Substitutions at the interface between a nanobody and an Embleya DUF4232 protein

The starting design was a 118-residue nanobody that sat against several strands and adjoining loops of a DUF4232 domain-containing protein from Embleya. All structures described here, and all gains, losses and neutral effects, were computed rather than measured. Residues are numbered sequentially along each chain, without an antibody numbering scheme.

Target, possibly one domain of the full protein: MTTPNASARPVGCPESGLRITAEEPDAAMGLRATSLTMVNCGDTTRTVTGYPGIRVLDAEQAALDVEIEPGAASILTMENFQAEPRPVTLRPGERAISAVAWRNTVTDGAGAARNGRYLDVAPLPGQSRQQIAIPGGIDLGNTRRLGMGPWHTAG

Starting nanobody: QVQLQESGGGLVQAGGSLRLSCAASGTITNIIIQGWYRQAPGKERELVAGIFVDGSANYADSVKSRFTISRDNAKNTVYLQMNSLKPEDTAVYYCAATTHTPRLTQYWGQGTQVTVSS

Structure prediction before any mutation:
Amino acid sequence: MTTPNASARPVGCPESGLRITAEEPDAAMGLRATSLTMVNCGDTTRTVTGYPGIRVLDAEQAALDVEIEPGAASILTMENFQAEPRPVTLRPGERAISAVAWRNTVTDGAGAARNGRYLDVAPLPGQSRQQIAIPGGIDLGNTRRLGMGPWHTAG
Amino acid sequence: QVQLQESGGGLVQAGGSLRLSCAASGTITNIIIQGWYRQAPGKERELVAGIFVDGSANYADSVKSRFTISRDNAKNTVYLQMNSLKPEDTAVYYCAATTHTPRLTQYWGQGTQVTVSS
């Protein structure tokens, strides 16, 4: 056990100090949605503004050709997706929340359905991603689209 | 919360038609999708059709072109018109509604039996 002032970053905390997890998706009539939680597990205050950086990976961990849509307007209407991004300041231990949604719709003539297994998520685009297995997978249908909401404080 | 009441199930010969209805009541202002699932004996419940508030609909491949979902916003009621019914459509049909809270919450009706005889 380290002393209170000796450990800057706990085991399992990324170099960024921001660990991301996802909840098991909710499912409803072809709509899927899950929350992302980002915890400041480091020892310094961090500020983020904007959307997570996301890729969808298949079972072989290869990236799928999926359009990632900030605001998710083509998928659903919910405030936590369509809200304007605002700065989120996280002291150690504090959390930010974002969300991800997709439809598993298959339409004629739009090609084969695609199935993901992991979300590969960074706090912001261009930062290191963290691979998150999604229970039940990511059944995108053949629309090949996934929407996301901006980060906001957990309260 | 949301209460759902199905009607319109029954026994029909193959090739026939039925129209299911699902009336929603309670705190219905947050509904974003309504639709139908079905569960045949020994099988898992599966989506049949859903209709979003924007009017777009989606269908299981097995019912596409035979079933039509529609919504009467004034009555808060969705309908499932089932044409060209086949014995494999035999199942309990459940109405469902999804509300938008921080998470999706899905409400269910009690189910209505549809039996298609050959």
């Amino acid at each position: 056990m380290t002393t209170p002032n000796a450990s800057a970053r706990p085991v399992g905390c990324p170099e960024s100090g921001l660990r991301i997890t996802a909840e098991e998706p909710d499912a409803a009539m072809g709509l899927r949605a899950t929350s992302l939680t980002m915890v400041n597990c480091g020892d310094t205050t961090r500020t983020v503004t904007g959307y997570p950086g996301i890729r969808v990976l298949d079972a072989e961990q290869a990236a799928l050709d999926v359009e990632i849509e900030p605001g998710a307007a083509s998928i659903l209407t919910m405030e936590n997706f369509q809200a304007e991004p605002r700065p989120v300041t996280l002291r150690p231990g504090e959390r930010a929340i974002s969300a991800v949604a997709w439809r598993n719709t298959v339409t004629d003539g739009a090609g084969a359905a695609r199935n993901g297994r992991y979300l590969d998520v960074a706090p912001l685009p261009g930062q290191s991603r963290q691979q998150i297995a999604i229970p039940g997978g990511i059944d995108l249908g053949n629309t090949r689209r996934l929407g996301m909401g901006p980060w906001h404080t957990a309260g | 919360q949301v209460q759902l009441q199905e009607s319109g199930g029954g026994l029909v010969q193959a090739g026939g038609s039925l129209r299911l209805s699902c009336a929603a009541s309670g705190t219905i202002t947050n509904i974003i999708i309504q639709g139908w699932y079905r569960q045949a004996p020994g099988k898992e419940r599966e989506l049949v059709a859903g209709i979003f508030v924007d009017g777009s609909a989606n269908y299981a491949d097995s019912v596409k072109s035979r079933f039509t979902i529609s919504r009467d916003n004034a009555k808060n009621t969705v309908y499932l018109q089932m044409n060209s019914l086949k014995p494999e459509d035999t199942a309990v049909y459940y109405c469902a509604a999804t509300t938008h809270t921080p998470r999706l919450t899905q409400y269910w009706g009690q189910g209505t039996q549809v039996t298609v005889s050959s």

Binder I33 in CDR1 and the framework residues Y37 and L47 gathered around target M29. CDR2 met target R103 through F52, D54 and S56. CDR3 lay along the strand containing target D26 and A28 and reached a loop at target M78. Each design was built on and compared with the best so far, termed the reference, which was initially this nanobody.

The first design carried Q34→E/N58→M. Binder Q34, in CDR1, had only grazed target M29, while N58, in CDR2, had brushed target M29, G30 and T105. The pair was predicted to leave binding essentially unchanged and was not kept. E34 remained marginal, and although M58 settled against target M29 and G30, the closer contact brought no net benefit in this pairing.

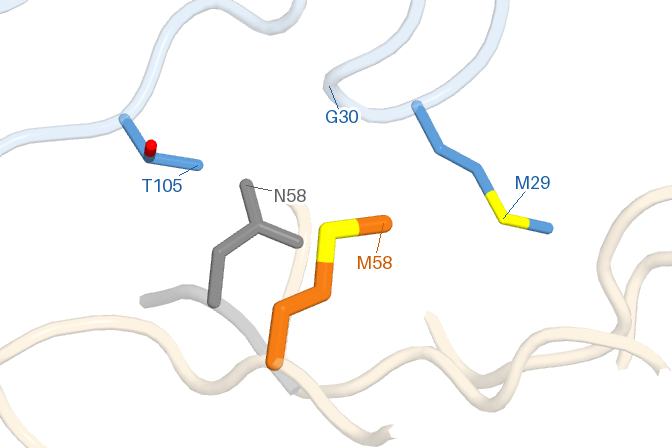
Binder N58→M beside target M29, G30 and T105, with the old side chain in gray, the new one in orange and target residues in blue. Dashes in these pictures mark polar contacts in a single prediction; the text follows the consensus of the predictions, so the two can differ.

In CDR2, F52→L/S56→P replaced a ring that rested on target L31 and R103 and a serine that hydrogen-bonded to the same arginine. Bearing these substitutions, the binder was expected to bind less strongly, and the reference stood. The complex could not be modelled reliably, so no contacts could show whether the lost ring, the lost hydroxyl or the rigid proline was responsible.

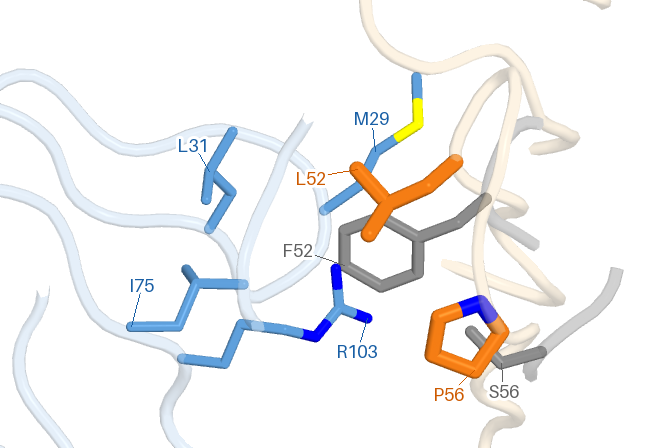
Binder F52→L/S56→P with target M29, L31, I75 and R103.

F52→W/R103→K enlarged the ring lying on target L31 and R103 and replaced the binder's own R103, a CDR3 residue that formed a salt bridge with target D26 and a hydrogen bond to the backbone of target E24. The combination was a predicted loss for binding and was discarded. No dependable pose emerged. Tryptophan may have been too bulky, or lysine may have lacked the spread of hydrogen-bond donors that arginine offers.

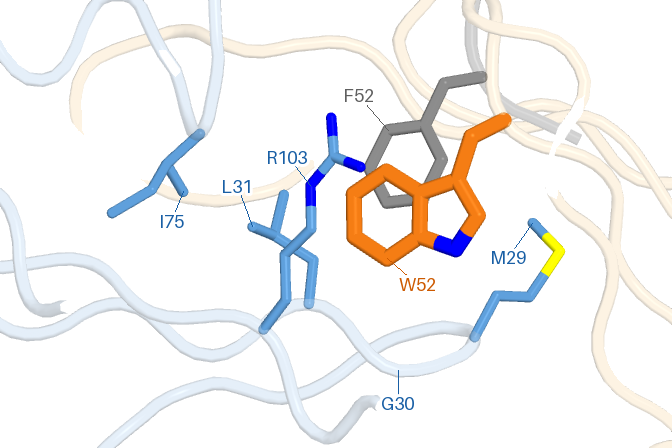
Binder F52→W with target M29, G30, L31, I75 and R103.

G35→L added a side chain at the end of CDR1, where glycine had made only glancing contact with target M29. It weakened computed binding and was dropped. The binder's placement was uncertain, but a leucine here could plausibly have crowded the target methionine or the nanobody's own neighbouring residues.

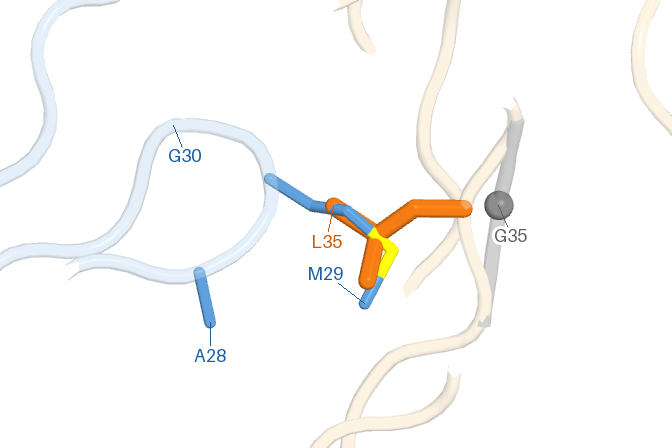
Binder G35→L, overlaid on the reference pose, with target A28, M29 and G30.

The next design carried F52→L alone, again replacing the ring against target L31 and R103. The modelled complex appeared less stable than the reference, which was retained. Although no reliable pose was obtained, this design showed that leucine was unfavorable even without the proline at position 56. Hydrophobicity alone seemed insufficient, perhaps because a flat ring can lie against both a leucine and an arginine.

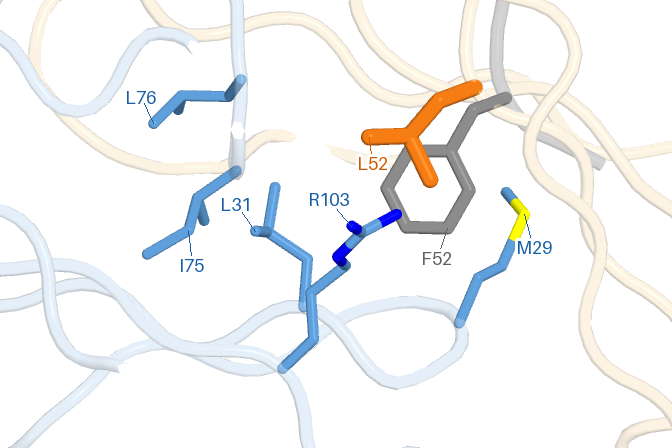
Binder F52→L with target M29, L31, I75, L76 and R103.

H100→Y altered a CDR3 histidine that leaned on target M78. It greatly strengthened predicted binding, and this design became the reference. Y100 kept the M78 contact, extended to target A33 and F81, and hydrogen-bonded to target N80. Nearby, binder I32 gained contact with target M78, and binder L104 with target A27. The larger ring probably filled a mostly nonpolar patch that the smaller, more polar histidine had only partly covered.

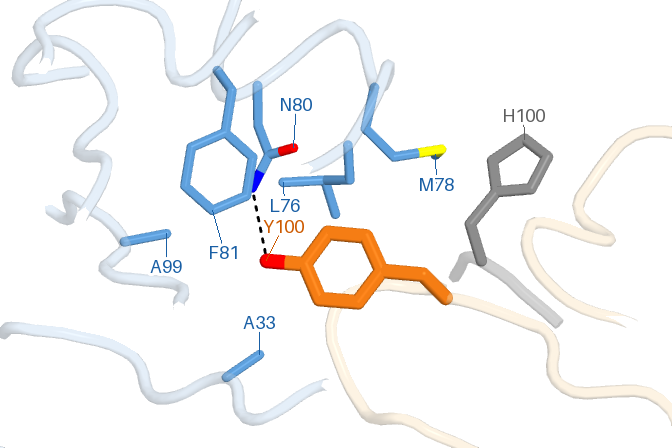
Binder H100→Y with target A33, L76, M78, N80, F81 and A99.

F52→N/T98→S changed the ring on target L31 and R103 together with a CDR3 threonine resting on target A28. With these substitutions the binder was predicted to bind far less strongly, and neither was kept. N52 hydrogen-bonded to target R103 but no longer covered L31, and binder D54 and S56 lost their bonds to that arginine. S98 scarcely reached target A28 and M29. Both substitutions removed nonpolar surface, a likely cost that could not be divided between them.

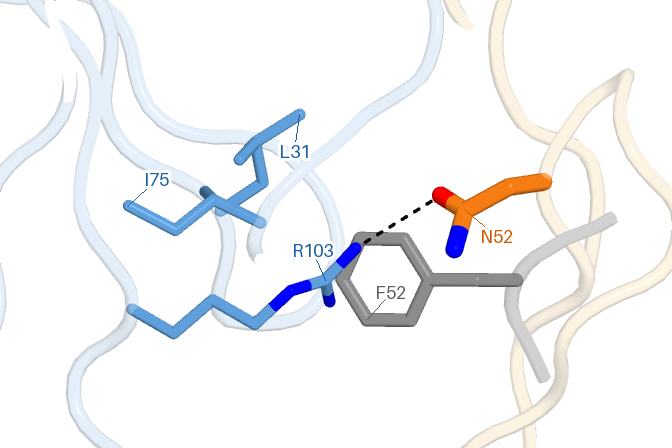
Binder F52→N with target L31, I75 and R103.

I32→N/T98→V replaced a CDR1 isoleucine lying against target L31 and M78, along with the threonine on target A28. The pair was a computed gain for binding and joined Y100 in the reference. N32 touched target L31 and L76 and hydrogen-bonded to the backbone of T77, while V98 covered target A28 and M29. Binder Y100 gained target L76 but lost its bond to N80, and binder P102 came against target M78. The amide may have satisfied an exposed backbone group, and valine, with a methyl in place of threonine's hydroxyl, may have better suited its nonpolar neighbours. Neither effect was isolated.

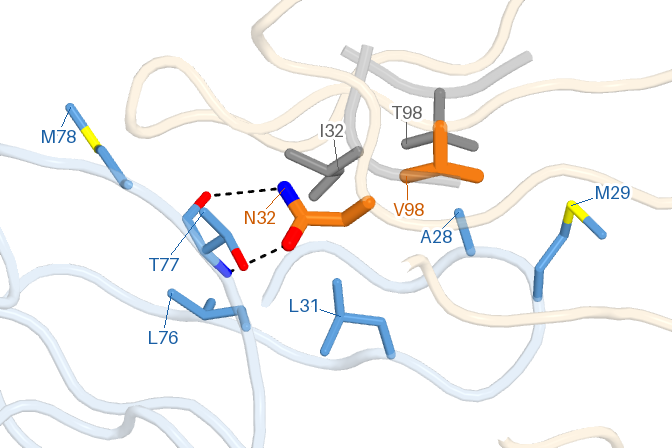
Binder I32→N/T98→V with target A28, M29, L31, L76, T77 and M78.

F52→Y/D54→E modified two CDR2 residues, the ring on target L31 and R103 and the aspartate paired with that arginine. The change had no appreciable effect on predicted binding and was not adopted. Y52 still lay against target R103, though no longer against L31, and E54 preserved the salt bridge. A ring of similar size and a negative charge were apparently enough to maintain this part of the interface.

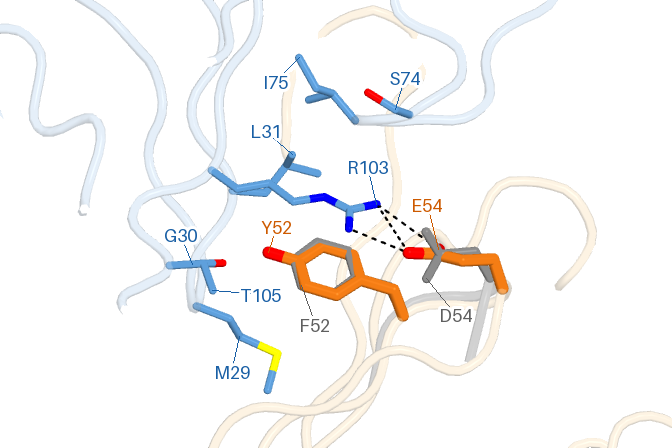
Binder F52→Y/D54→E with target M29, G30, L31, S74, I75, R103 and T105.

N58→M/P102→G replaced the CDR2 asparagine, by then resting on target T105, and the CDR3 proline on target M78. Carrying both, the modelled complex appeared more stable than the reference and took its place. M58 lay across target M29 and G30, whereas G102 only skimmed target S35 and M78. Binder F52 gained target G30, and binder L104 gained target A28. Methionine may have helped enclose the M29 loop while glycine let CDR3 settle. Since N58→M had been neutral alongside Q34→E in the starting background, it could not be given sole credit.

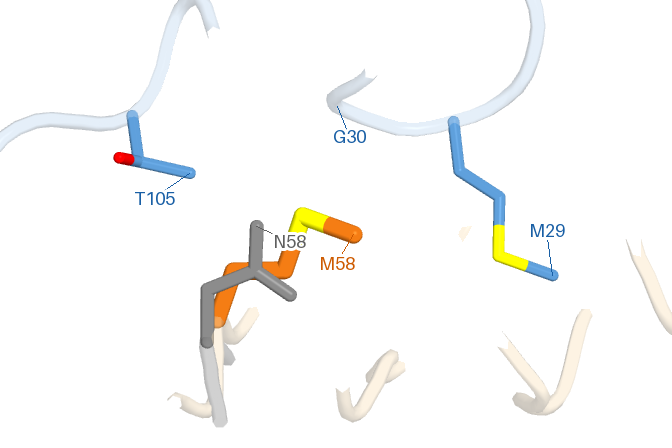
Binder N58→M with target M29, G30 and T105.

I33→D/Y100→V exchanged the CDR1 isoleucine on target M29 and L31 and the tyrosine on target A33, L76, M78 and F81. The pair sharply weakened predicted binding and was rejected. D33 formed a salt bridge with target R103, but V100 retained only M78, and binder N32 and F52 both lost target L31. The new charge pair seemingly could not offset the nonpolar contact surrendered at both sites.

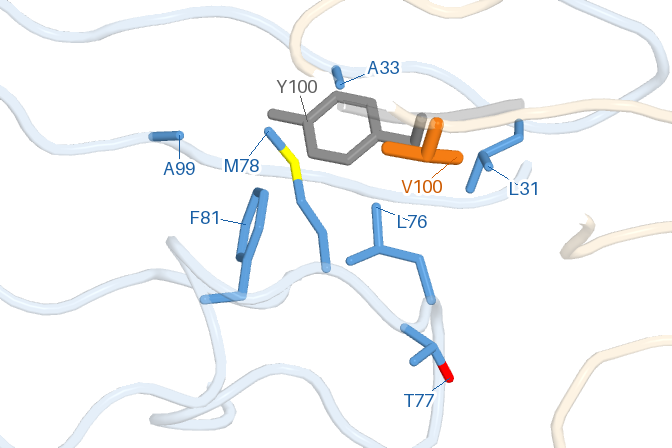
Binder Y100→V with target L31, A33, L76, T77, M78, F81 and A99.

A96→Y/Y100→E changed the same tyrosine on the patch around target M78, together with a CDR3 alanine at the fringe of target M29. The resulting binder was expected to bind far less strongly, and the reference was kept. Y96 made fuller contact with target M29, but E100 held only M78, and target L31 again slipped from binder N32 and F52. A carboxylate was probably a poor match for the nonpolar patch, although the added bulk at position 96 may also have contributed.

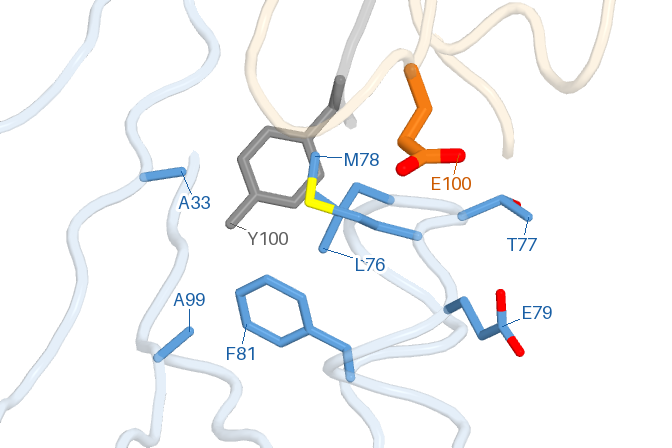
Binder Y100→E with target A33, L76, T77, M78, E79, F81 and A99.

I33→A shortened the CDR1 side chain that touched target M29 and L31. It was computed to be roughly binding-neutral and was not carried forward. The alanine still reached target L31 but not M29. Some neighbouring contacts lapsed, including binder Y37 on target M29, while binder Q106 gained target A28. The full bulk of isoleucine therefore appeared dispensable.

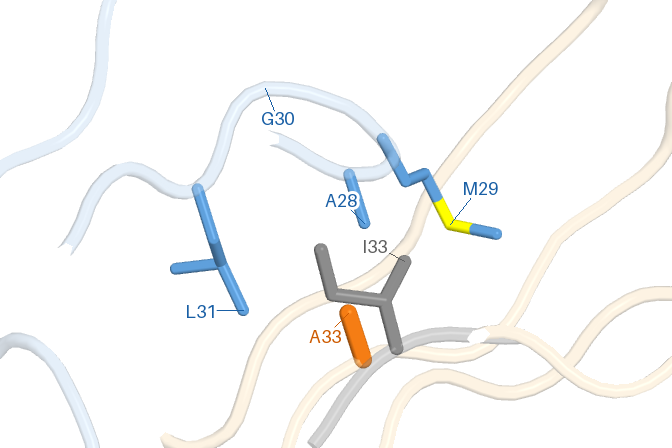
Binder I33→A with target A28, M29, G30 and L31.

N32→D/V53→R introduced opposite charges into CDR1 and CDR2. Binder N32 had touched target L31 and L76 and bonded to the T77 backbone, while V53 had no consistent target contact. The pair had little effect on predicted binding, so the reference stayed. D32 kept target L76 and the backbone bond, and both new side chains hydrogen-bonded to target T77, while binder M58 lost target M29. The added bonds may merely have repaid that loss and the cost of drawing charged groups out of water.

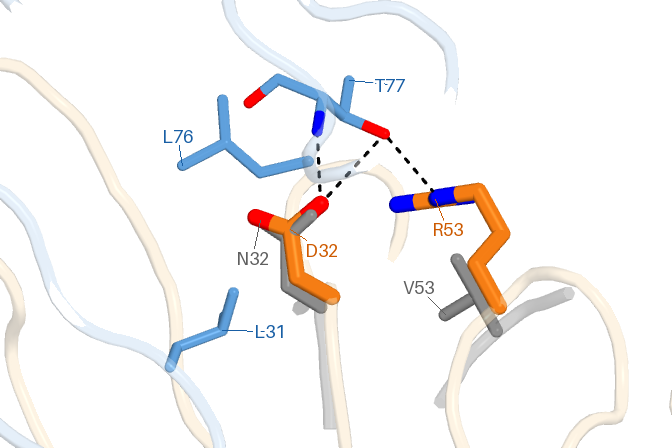
Binder N32→D/V53→R with target L31, L76 and T77.

M58→H/L104→T replaced the methionine on target M29 and G30 and a CDR3 leucine that spanned target D26 to A28 and L31 to A33, with its backbone bonded to D26. The modelled complex appeared less stable than the reference, and the design was set aside. H58 touched target G30 and T105 and bonded to the G30 backbone, but left M29. T104 kept its backbone bond yet covered only target D26 and A28, and binder R103 lost its salt bridge to D26. Reduced nonpolar coverage at either position could have explained the decline.

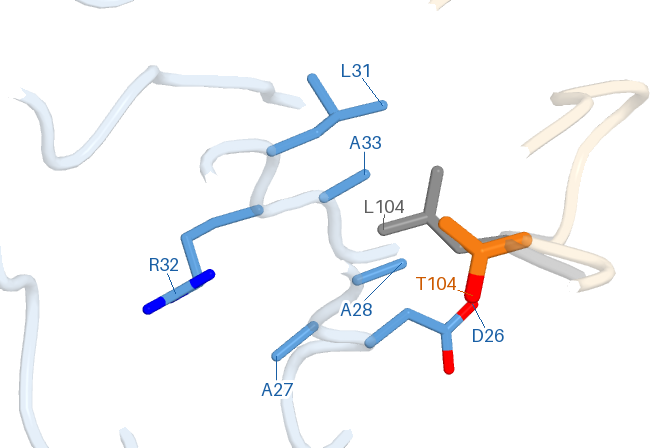
Binder L104→T with target D26, A27, A28, L31, R32 and A33.

S56→N altered a CDR2 serine that by this stage only brushed target R103. It left predicted binding about the same and was not retained. The asparagine was equally peripheral to the arginine, suggesting that neither small polar side chain contributed much.

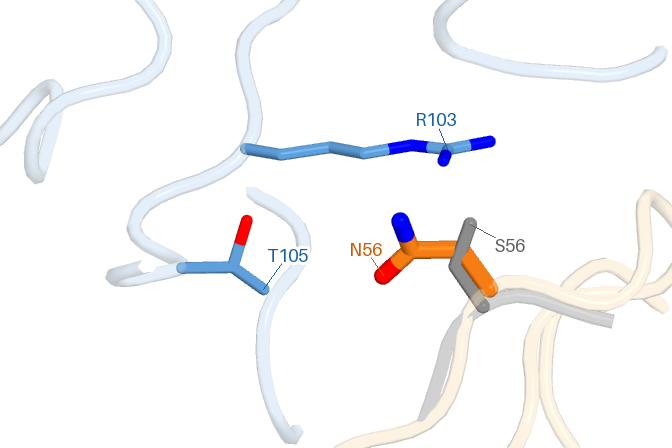
Binder S56→N with target R103 and T105.

The best design overall carried I32→N/N58→M/T98→V/H100→Y/P102→G. It was predicted to bind far better than the starting nanobody, and its interface was modelled with confidence.

Final nanobody: QVQLQESGGGLVQAGGSLRLSCAASGTITNINIQGWYRQAPGKERELVAGIFVDGSAMYADSVKSRFTISRDNAKNTVYLQMNSLKPEDTAVYYCAAVTYTGRLTQYWGQGTQVTVSS

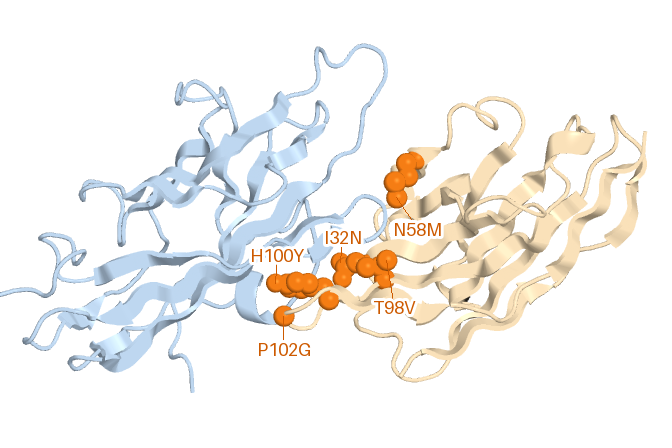
The final complex, with the target in pale blue, the binder in pale orange and the side chains that differ from the start as orange spheres.

The predictions favored a binder that covered the target's nonpolar surface. The clearest preference was for tyrosine at binder position 100, against target A33, L76, M78 and F81. Position 52 was best served by a phenylalanine-sized ring against target R103, with an acidic residue at 54 beside it. The favored interface also placed binder L104 across the target strands, V98 and M58 around target M29, N32 at the backbone of target T77 and glycine at 102, with binder R103 paired to target E23 and D26, although these preferences rested on combined substitutions.

Binder position 33 tolerated alanine, and 56 tolerated asparagine. The predictions disfavored leucine at 35 or 52 and, within paired substitutions, tryptophan or asparagine at 52, valine or glutamate at 100, and threonine at 104. New hydrogen bonds and salt bridges did not rescue predicted binding in designs that gave up broad nonpolar contact at binder positions 52, 100 or 104.